# Shaping a nanobody against a Paenibacillaceae oxidoreductase

The target is a pyridine nucleotide-disulphide oxidoreductase from Paenibacillaceae, possibly a single domain of it.

Target sequence: MRFKDKTIIISGGGNSAVDWANELEPLAHQVYLTYRKDTLSGHEAQVKQLMNSSVKCFLDTSITRLIASADHEKIERVELTNHVTGEVQELYIDEVIINHGYERDRSLLENSKVKLELSEDRFIGSSH

The binder is a 112-residue nanobody, with this starting sequence: EVQLVESGGGLVQAGGSLRLSCVASGITISDDIMAWYRQPPGNERDWVATIQGGKTDYADSVKGRFTVSRDNAKNTLYLQMNSLEPEDTATYYCWDIDNYIWGQGTLVTVSS

Backbone model:
């Protein structure tokens, strides 16, 4: 129920990220996936499934900022930056799924000036 | 502690050149996607250049004038800036995209 009818962004391009995207696609309102490289590195069959689905993939793209709601209780928007073109866009989201490693995730939160707690075993997102 | 430190900024006349350095400590940047950004006074940060392995990409406004490179032995990213124009005046930041680490910036001022 956490992800049902929600807008979700997933950061990553390996097996875990691709599996998350494929599992959530039939449940969510919209799934976005961003990956800093130009090619997903998950297993071929699962990548093919993802590419034929309604998931929107942003390759060569990273989340560069997390933008909190006015009351600072959740992340409501993300800033995406394409590293090849320099294009910047913002997306409204309900949930952010990333696991880049503790130091990388902490740096993203700190550079975004967001005061949300990270745990080593939890992804970044707002609760319902 | 992981950090990126830019240097090499300063005052230069239009048509001149500068080379910026970004020295990494606490991490090795040789395999990372690295970028240069700049923030003109009173404006938002603009993308300048990206290096990934041997591939480089540049903003249209700097193509042919700026060159990004790195020296893996010195763990350092460079930006060679030639034919500088007043519009290039900005604080320049390096960014490790893989690790989400920004430098503190170095100011470049181009006088007419």
């Amino acid at each position: 129920m956490r992800f049902k009818d929600k807008t979700i962004i997933i950061s990553g391009g390996g097996n875990s990220a691709v599996d998350w995207a494929n599992e959530l696609e039939p449940l969510a309102h919209q799934v976005y996936l961003t990956y800093r490289k130009d090619t997903l590195s998950g297993h071929e069959a699962q990548v093919k499934q993802l590419m034929n689905s309604s998931v929107k993939c942003f390759l060569d793209t990273s989340i560069t900022r997390l933008i909190a709601s006015a009351d600072h209780e959740k992340i409501e928007r993300v800033e995406l930056t394409n590293h090849v073109t320099g294009e910047v866009q913002e997306l409204y989201i309900d949930e952010v799924i990333i696991n880049h490693g503790y130091e990388r995730d902490r740096s993203l939160l700190e550079n975004s000036k967001v005061k949300l707690e990270l745990s080593e075993d939890r992804f970044i997102g707002s609760s319902h | 502690e992981v950090q990126l430190v830019e240097s090499g900024g300063g005052l230069v006349q239009a048509g001149g050149s500068l080379r910026l350095s970004c020295v990494a400590s606490g991490i090795t940047i040789s395999d990372d996607i690295m970028a240069w950004y700049r923030q003109p006074p009173g404006n938002e940060r603009d993308w300048v250049a990206t290096i990934q392995g041997g591939k480089t990409d540049y903003a249209d406004s700097v193509k042919g004038r700026f060159t990004v490179s790195r020296d893996n032995a010195k763990n350092t990213l460079y930006l060679q800036m030639n034919s500088l124009e007043p519009e290039d005046t900005a604080t320049y930041y390096c960014w490790d995209i893989d690790n989400y680490i920004w430098g503190q910036g170095t100011l470049v001022t181009v006088s007419s």

The target's site combines loop residues (Arg36, His83 to Thr85, His100), strand residues (Ile63, Thr64, Gly86) and helical residues (Arg104, Ser107, Leu108, Asn111). The binder approaches with its three variable loops, CDR1 to CDR3, and framework tryptophans 47 and 102. Numbering runs sequentially along each chain, without an antibody scheme.

All structures and binding effects here are computed, not observed. Mutations are always in the binder, and each variant is made from and compared with the template, the best design so far.

## Serine in place of Thr50, glutamine in place of Asp98

Is this pair likely to harm binding?

Result: Yes, the predicted harm is large, and no reliable pose emerges. In the template, CDR2's Thr50 rests against target His83 and hydrogen-bonds to its backbone, while CDR3's Asp98 forms a salt bridge with target Arg36. Serine lacks a methyl and glutamine the charge; either loss could matter.

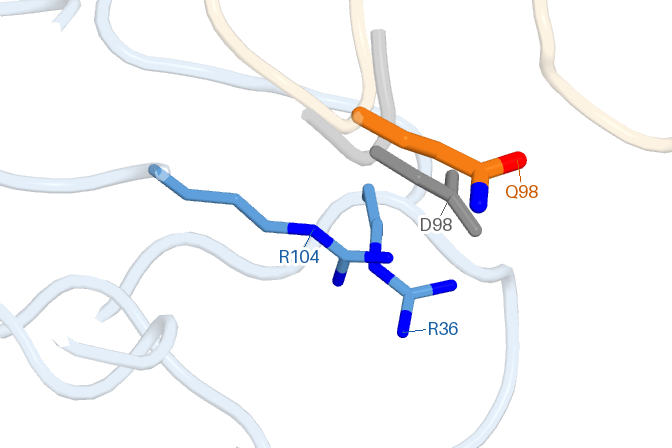
Glutamine in place of Asp98 near target Arg36 and Arg104, with the old side chain gray, the new one orange and target residues blue. In every panel, a dashed line is a polar contact in that particular model; the text follows the consensus of the predictions, so the two can differ.

## Asparagine in place of Asp57, asparagine in place of Ile101

Is this variant predicted to bind more weakly than the template, or more strongly?

Result: Probably neither, so the template stays. CDR2's position 57 leans on target Val84 with or without its charge. In CDR3, Ile101 only grazes target Ser107, and asparagine finds no lasting partner. Binder Asp98 stops packing against target Arg36, at little apparent cost.

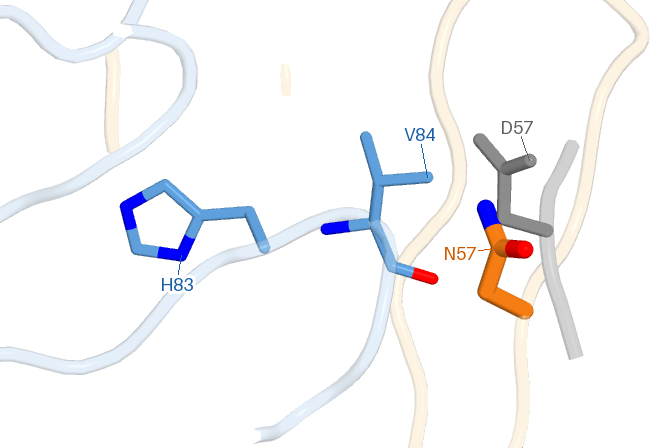
Asparagine in place of Asp57, with target His83 and Val84.

## Arginine in place of Thr50, valine in place of Ile101

True or false: these mutations change predicted binding very little.

Result: False; predicted binding deteriorates sharply, leaving no trustworthy pose. Ile101 is marginal, so suspicion falls on position 50, where a long, charged arginine may not fit threonine's niche against target His83.

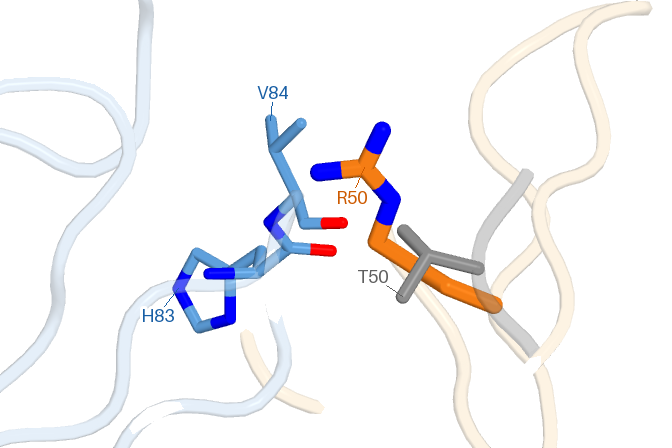
Arginine in place of Thr50, with target His83 and Val84.

## Arginine in place of Gln52, serine in place of Asn99

Which label suits this pair: beneficial, detrimental or neutral?

Result: Neutral in the prediction, and neither mutation is kept. CDR2's Gln52 merely brushes target Arg36 and Lys37, whereas arginine forms a salt bridge with target Asp60. In CDR3, Ser99 trades asparagine's hydrogen bond to target Arg104 for simple packing. Gain and loss may cancel.

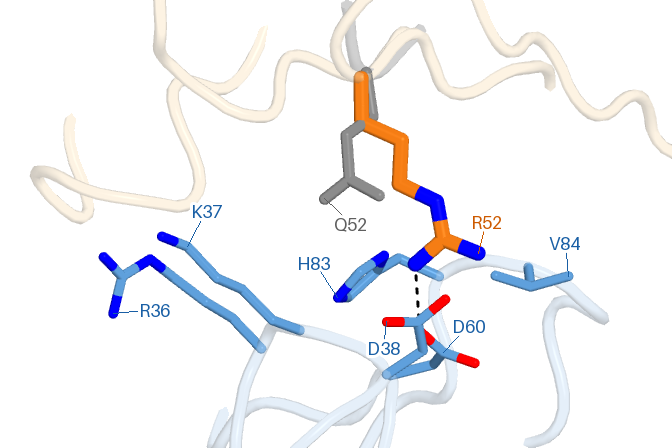
Arginine in place of Gln52, with target Arg36, Lys37, Asp38 and Asp60.

## Valine in place of Ile33, alanine in place of Thr50

Is modelled binding increased, decreased or unchanged?

Result: Greatly decreased, by prediction, with no dependable pose. CDR1's Ile33 packs against target Arg36, and valine is a carbon shorter. Alanine lacks the hydroxyl and methyl that Thr50 offers target His83. Trimming both may leave too little contact.

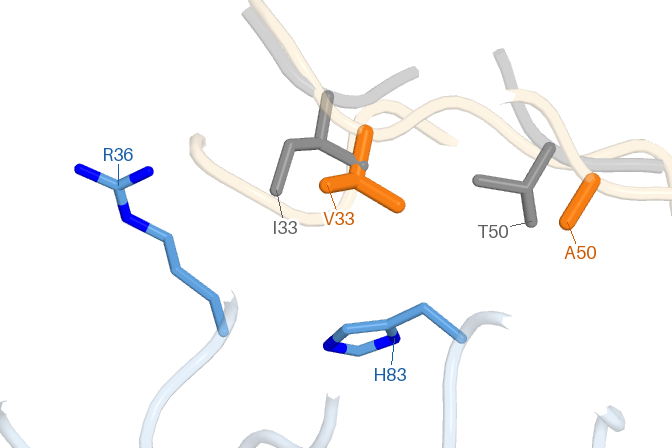
Valine in place of Ile33 and alanine in place of Thr50, with target Arg36 and His83.

## Lysine in place of Gln52, aspartate in place of Tyr100

Is this variant expected to bind more tightly than the template?

Result: No; binding is predicted to be far weaker, and the pose is uncertain. CDR3's Tyr100 packs against target Ile63, His100 and Leu108 and hydrogen-bonds to the Ile63 backbone. A short, charged aspartate probably suits this partly greasy surface poorly. Lysine seems less suspect, since position 52 tolerates arginine.

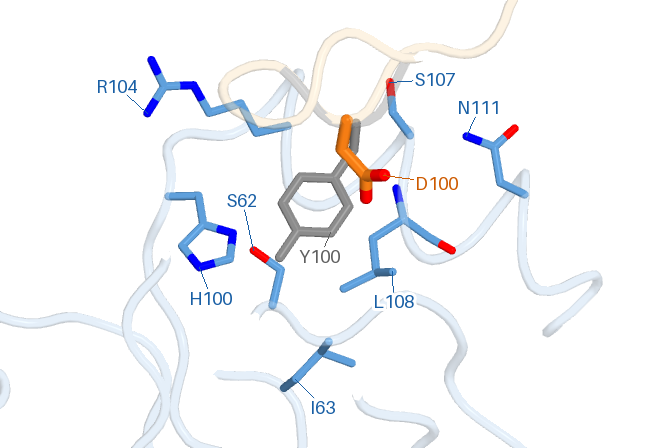
Aspartate in place of Tyr100, laid onto the template's pose, with target Ile63, His100 and Leu108.

## Tyrosine in place of Asp57, glutamine in place of Ile101

Are these mutations likely to hurt binding?

Result: No, they are predicted to be beneficial, and this variant becomes the template. Tyr57 keeps the contact with target Val84, Gln101 still only skims target Ser107, and binder Trp47 gains packing against target His83. An aromatic ring plausibly suits valine better than a carboxylate does, though neither mutation is tested alone.

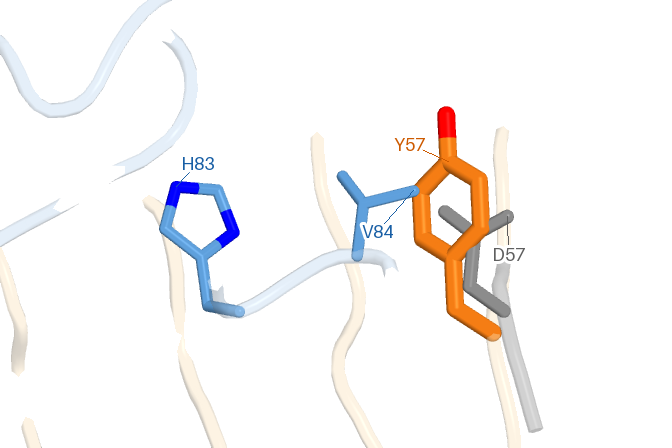
Tyrosine in place of Asp57, with target His83 and Val84.

## Phenylalanine in place of Tyr100

Would removing this hydroxyl weaken predicted binding or strengthen it?

Result: Strengthen it, most likely, and Phe100 joins the template. In the outgoing template, Tyr100 packs against target His100, Arg104 and Leu108, with hydrogen bonds to the target's Ile63 backbone and, through its own backbone, Ser107. Phenylalanine gives up both bonds and settles against target Thr64, Ser107, Leu108 and Asn111, while binder Trp102 loses its packing on Asn111. The ring may seat better without a hydroxyl to satisfy.

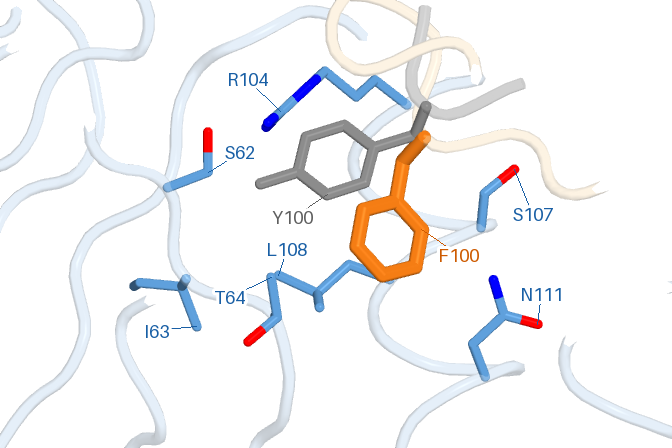
Phenylalanine in place of Tyr100, with target Ile63, Thr64, Ser107, Leu108 and Asn111.

## Glutamate in place of Gln52

True or false: this mutation makes little difference to computed binding.

Result: False; modelled binding worsens, and Gln52 stays. Glutamine here lightly touches target Lys37, Asp38 and Asp60. Glutamate has nearly the same shape but brings a negative charge close to Asp60, so repulsion is the likely cause.

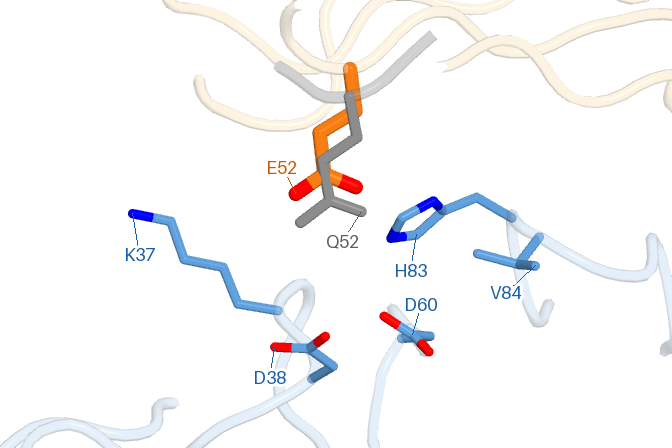
Glutamate in place of Gln52, with target Lys37, Asp38 and Asp60.

## Phenylalanine in place of Tyr57, tryptophan in place of Ile97

Is this pair beneficial, detrimental or neutral?

Result: Strongly detrimental, as computed. Phe57 still meets target Val84. In CDR3, Ile97 packs against target Arg36 and His83, whereas tryptophan leaves Arg36 and spreads over target Ser62, Thr64, Thr81 and His83. Binder Trp95 and Phe100 both lose target Thr64, and Phe100 also loses target Ser107. The bulky indole seems to crowd out its neighbours.

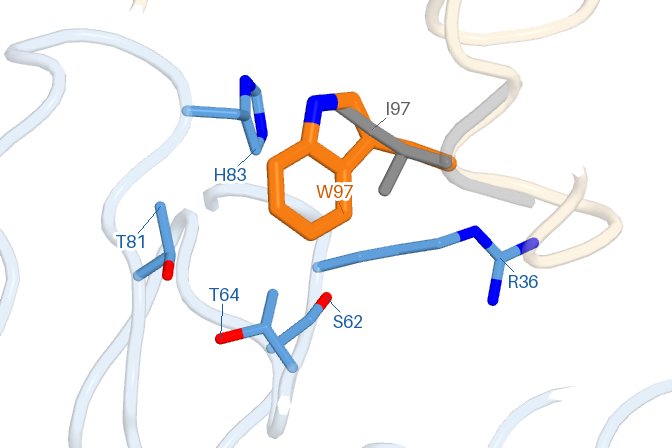
Tryptophan in place of Ile97, with target Arg36, Ser62, Thr64, Thr81 and His83.

## Glutamine in place of Ile33

Does computed binding increase, decrease or stay the same?

Result: It is predicted to decrease greatly, with no convincing pose. This single mutation shows how much rests on Ile33. Arginine has a hydrocarbon stem beneath its charged tip, and isoleucine probably packs against target Arg36 in a way that flexible, polar glutamine cannot.

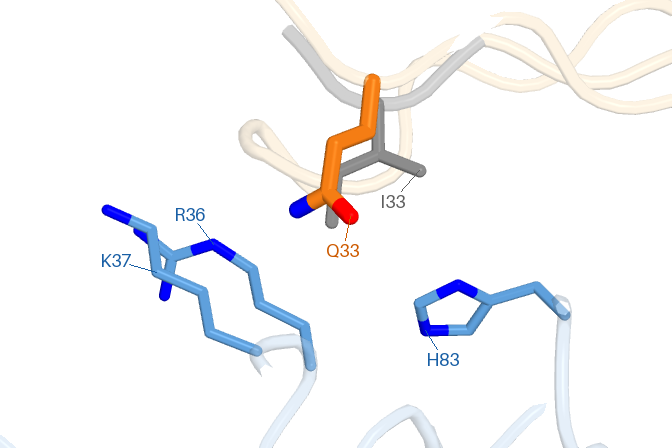
Glutamine in place of Ile33, with target Arg36, Lys37 and His83.

## Proline in place of Ile33, leucine in place of Ile97

Is this variant predicted to hold the target more tightly?

Result: No; the expected binding is much weaker, and no pose is credible. Both isoleucines pack against target Arg36, and Ile97 also meets target His83. Proline constrains the backbone and leucine branches differently, so hydrophobicity alone appears insufficient.

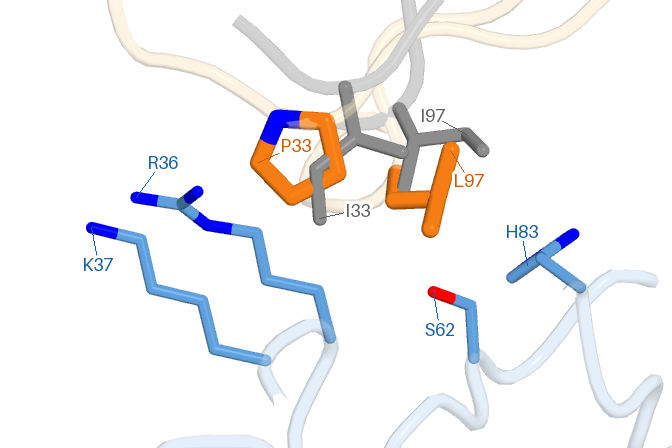
Proline in place of Ile33 and leucine in place of Ile97, with target Arg36 and His83.

## Isoleucine in place of Thr50, leucine in place of Phe100

Is this combination likely to be harmful?

Result: Yes, likely very harmful; the binder cannot be placed with confidence. Isoleucine keeps threonine's branching but has no hydroxyl for the target's His83 backbone. Leucine removes the ring lying against target Thr64, Ser107, Leu108 and Asn111. Either could be responsible.

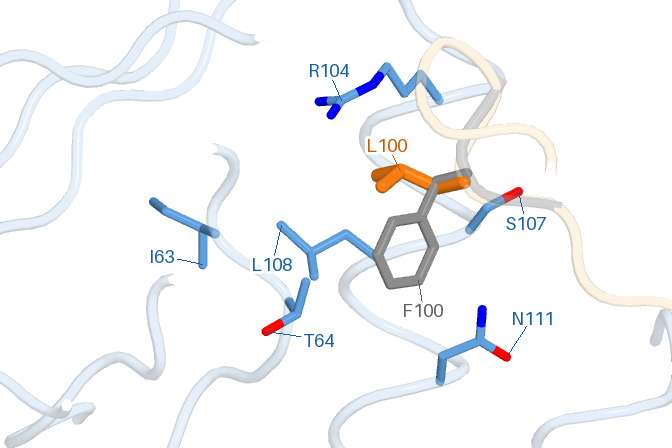
Leucine in place of Phe100, laid onto the template's pose, with target Thr64, Ser107, Leu108 and Asn111.

## Aspartate in place of Ile33, valine in place of Ile97

Is this variant expected to be the weaker binder or the stronger?

Result: Much weaker, by prediction, and without a reliable pose. Aspartate might look a natural partner for target Arg36, but it removes Ile33's nonpolar packing, as glutamine does. That could explain the drop, whatever the shorter valine does beside target Arg36 and His83.

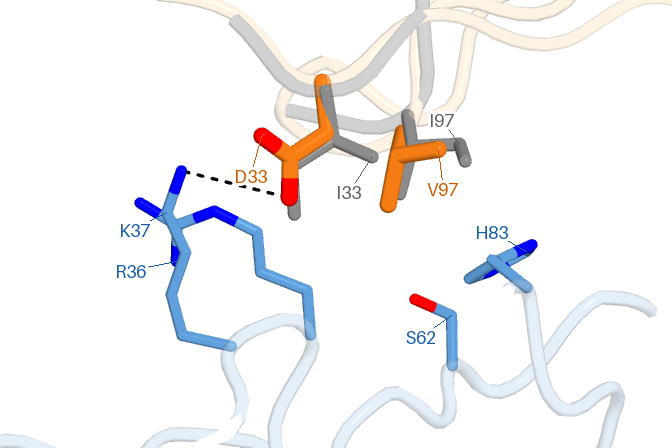
Aspartate in place of Ile33 and valine in place of Ile97, with target Arg36 and His83.

## Valine in place of Tyr57, threonine in place of Phe100

True or false: modelled binding hardly changes with this pair.

Result: False; computed binding falls steeply, and the pose is in doubt. Two rings, one on target Val84 and one beside target Leu108, give way to short, branched side chains that may not reach their partners.

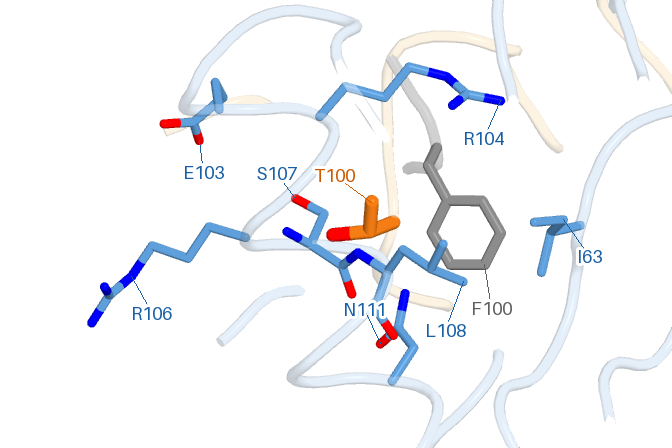
Threonine in place of Phe100, laid onto the template's pose, with target Ser107, Leu108 and Asn111.

## Glutamine in place of Phe100, lysine in place of Gln101

Should this pair be called beneficial, detrimental or neutral?

Result: Neutral, as modelled, so the template stands. Gln100 gives up the ring's packing but hydrogen-bonds to the target's Ile63 backbone and, through its own backbone, to target Asn111. Lys101, like glutamine, only grazes target Ser107. Polar bonds can apparently stand in for the ring.

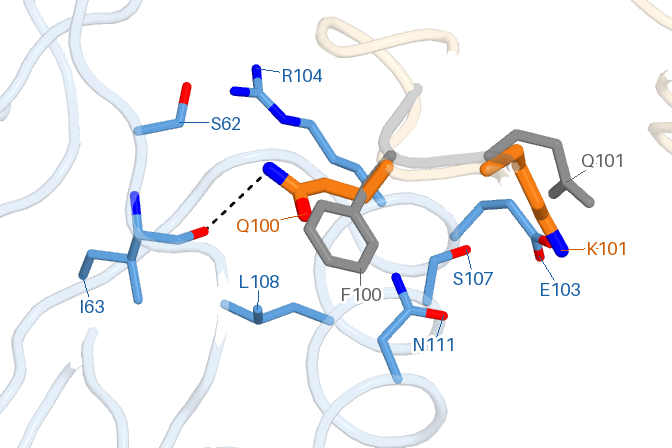
Glutamine in place of Phe100 and lysine in place of Gln101, with target Ile63, Ser107 and Asn111.

## Tyrosine in place of Ile33, tyrosine in place of Asn99

Is expected binding raised, lowered or unchanged?

Result: Greatly lowered in the prediction, with no secure pose. Asn99 makes only glancing contact with target Arg104 and Ser107 in this template. The likelier problem is a large ring at Ile33's spot against target Arg36, though the pair cannot be separated.

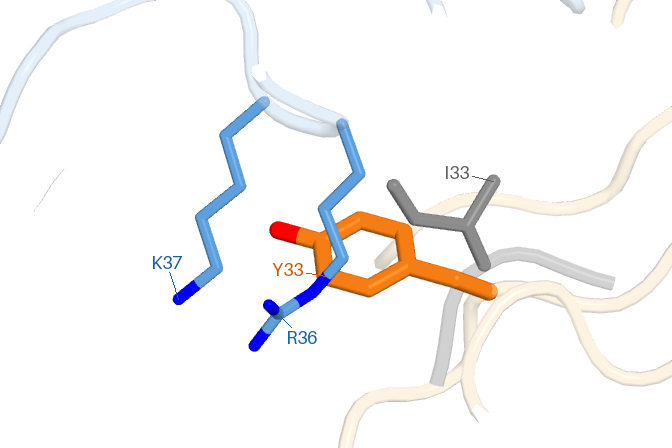
Tyrosine in place of Ile33, with target Arg36 and Lys37.

## Histidine in place of Trp95, valine in place of Ile97

Is this variant predicted to bind more tightly than the template?

Result: Yes, it is predicted to bind more tightly, and both CDR3 mutations are kept. Trp95 packs against target Thr64, which histidine only brushes. Val97 keeps target Arg36 but releases His83. The pose shifts, bringing the binder's framework Tyr37 onto target Thr81. Binder Phe100 exchanges packing on target Thr64, Ser107 and Asn111 for packing on target His100 and a bond from its own backbone to Asn111. The two smaller side chains may together let the binder settle more favorably.

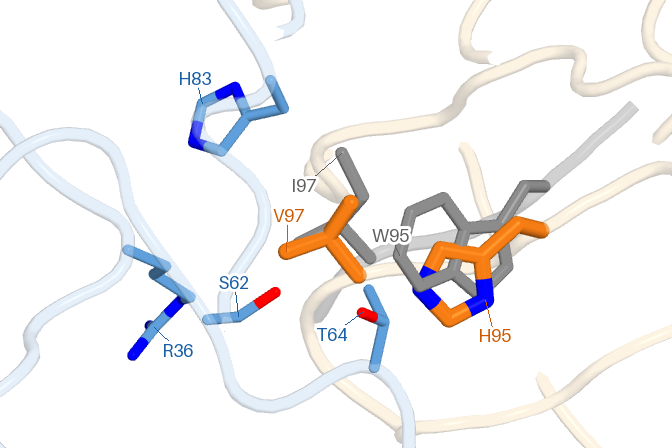
Histidine in place of Trp95 and valine in place of Ile97, with target Arg36, Thr64 and His83.

## The final design

This last variant is the best overall. It carries Tyr57, His95, Val97, Phe100 and Gln101, has a confidently modelled interface, and is predicted to bind far better than the start.

Final sequence: EVQLVESGGGLVQAGGSLRLSCVASGITISDDIMAWYRQPPGNERDWVATIQGGKTYYADSVKGRFTVSRDNAKNTLYLQMNSLEPEDTATYYCHDVDNFQWGQGTLVTVSS

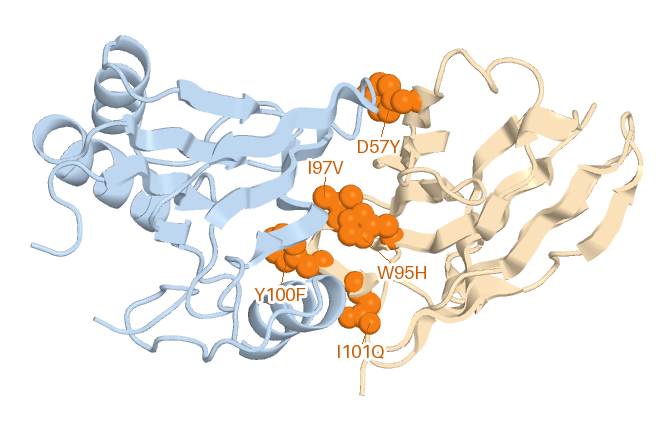
The whole final complex, target pale blue and binder pale orange, with side chains that differ from the start as orange spheres.

## What this target wants from a binder

Around target Arg36, the predictions favor nonpolar packing from binder Ile33 and Val97, plus a salt bridge from Asp98. Along target His83 to Gly86, they favor binder Trp47, the small hydrogen-bonding Thr50 and a tyrosine at 57, with Tyr37 on nearby target Thr81.

At the target's Arg104 to Asn111 stretch, they favor phenylalanine over tyrosine at binder position 100, with glutamine a plausible alternative. Binder Asn99 and Gln101 add hydrogen bonds to target Arg104 and Ser107, although both positions tolerate some change, and Trp102 packs against target Thr64 and Asn111. Smaller side chains at binder positions 95 and 97 are favored as a pair.

The predictions argue against replacing binder Ile33 or putting a negative charge at 52, near target Asp60. They also discourage replacing Thr50, adding bulk at 97, or using aspartate, leucine or threonine at 100, though these warnings rest only on paired mutations.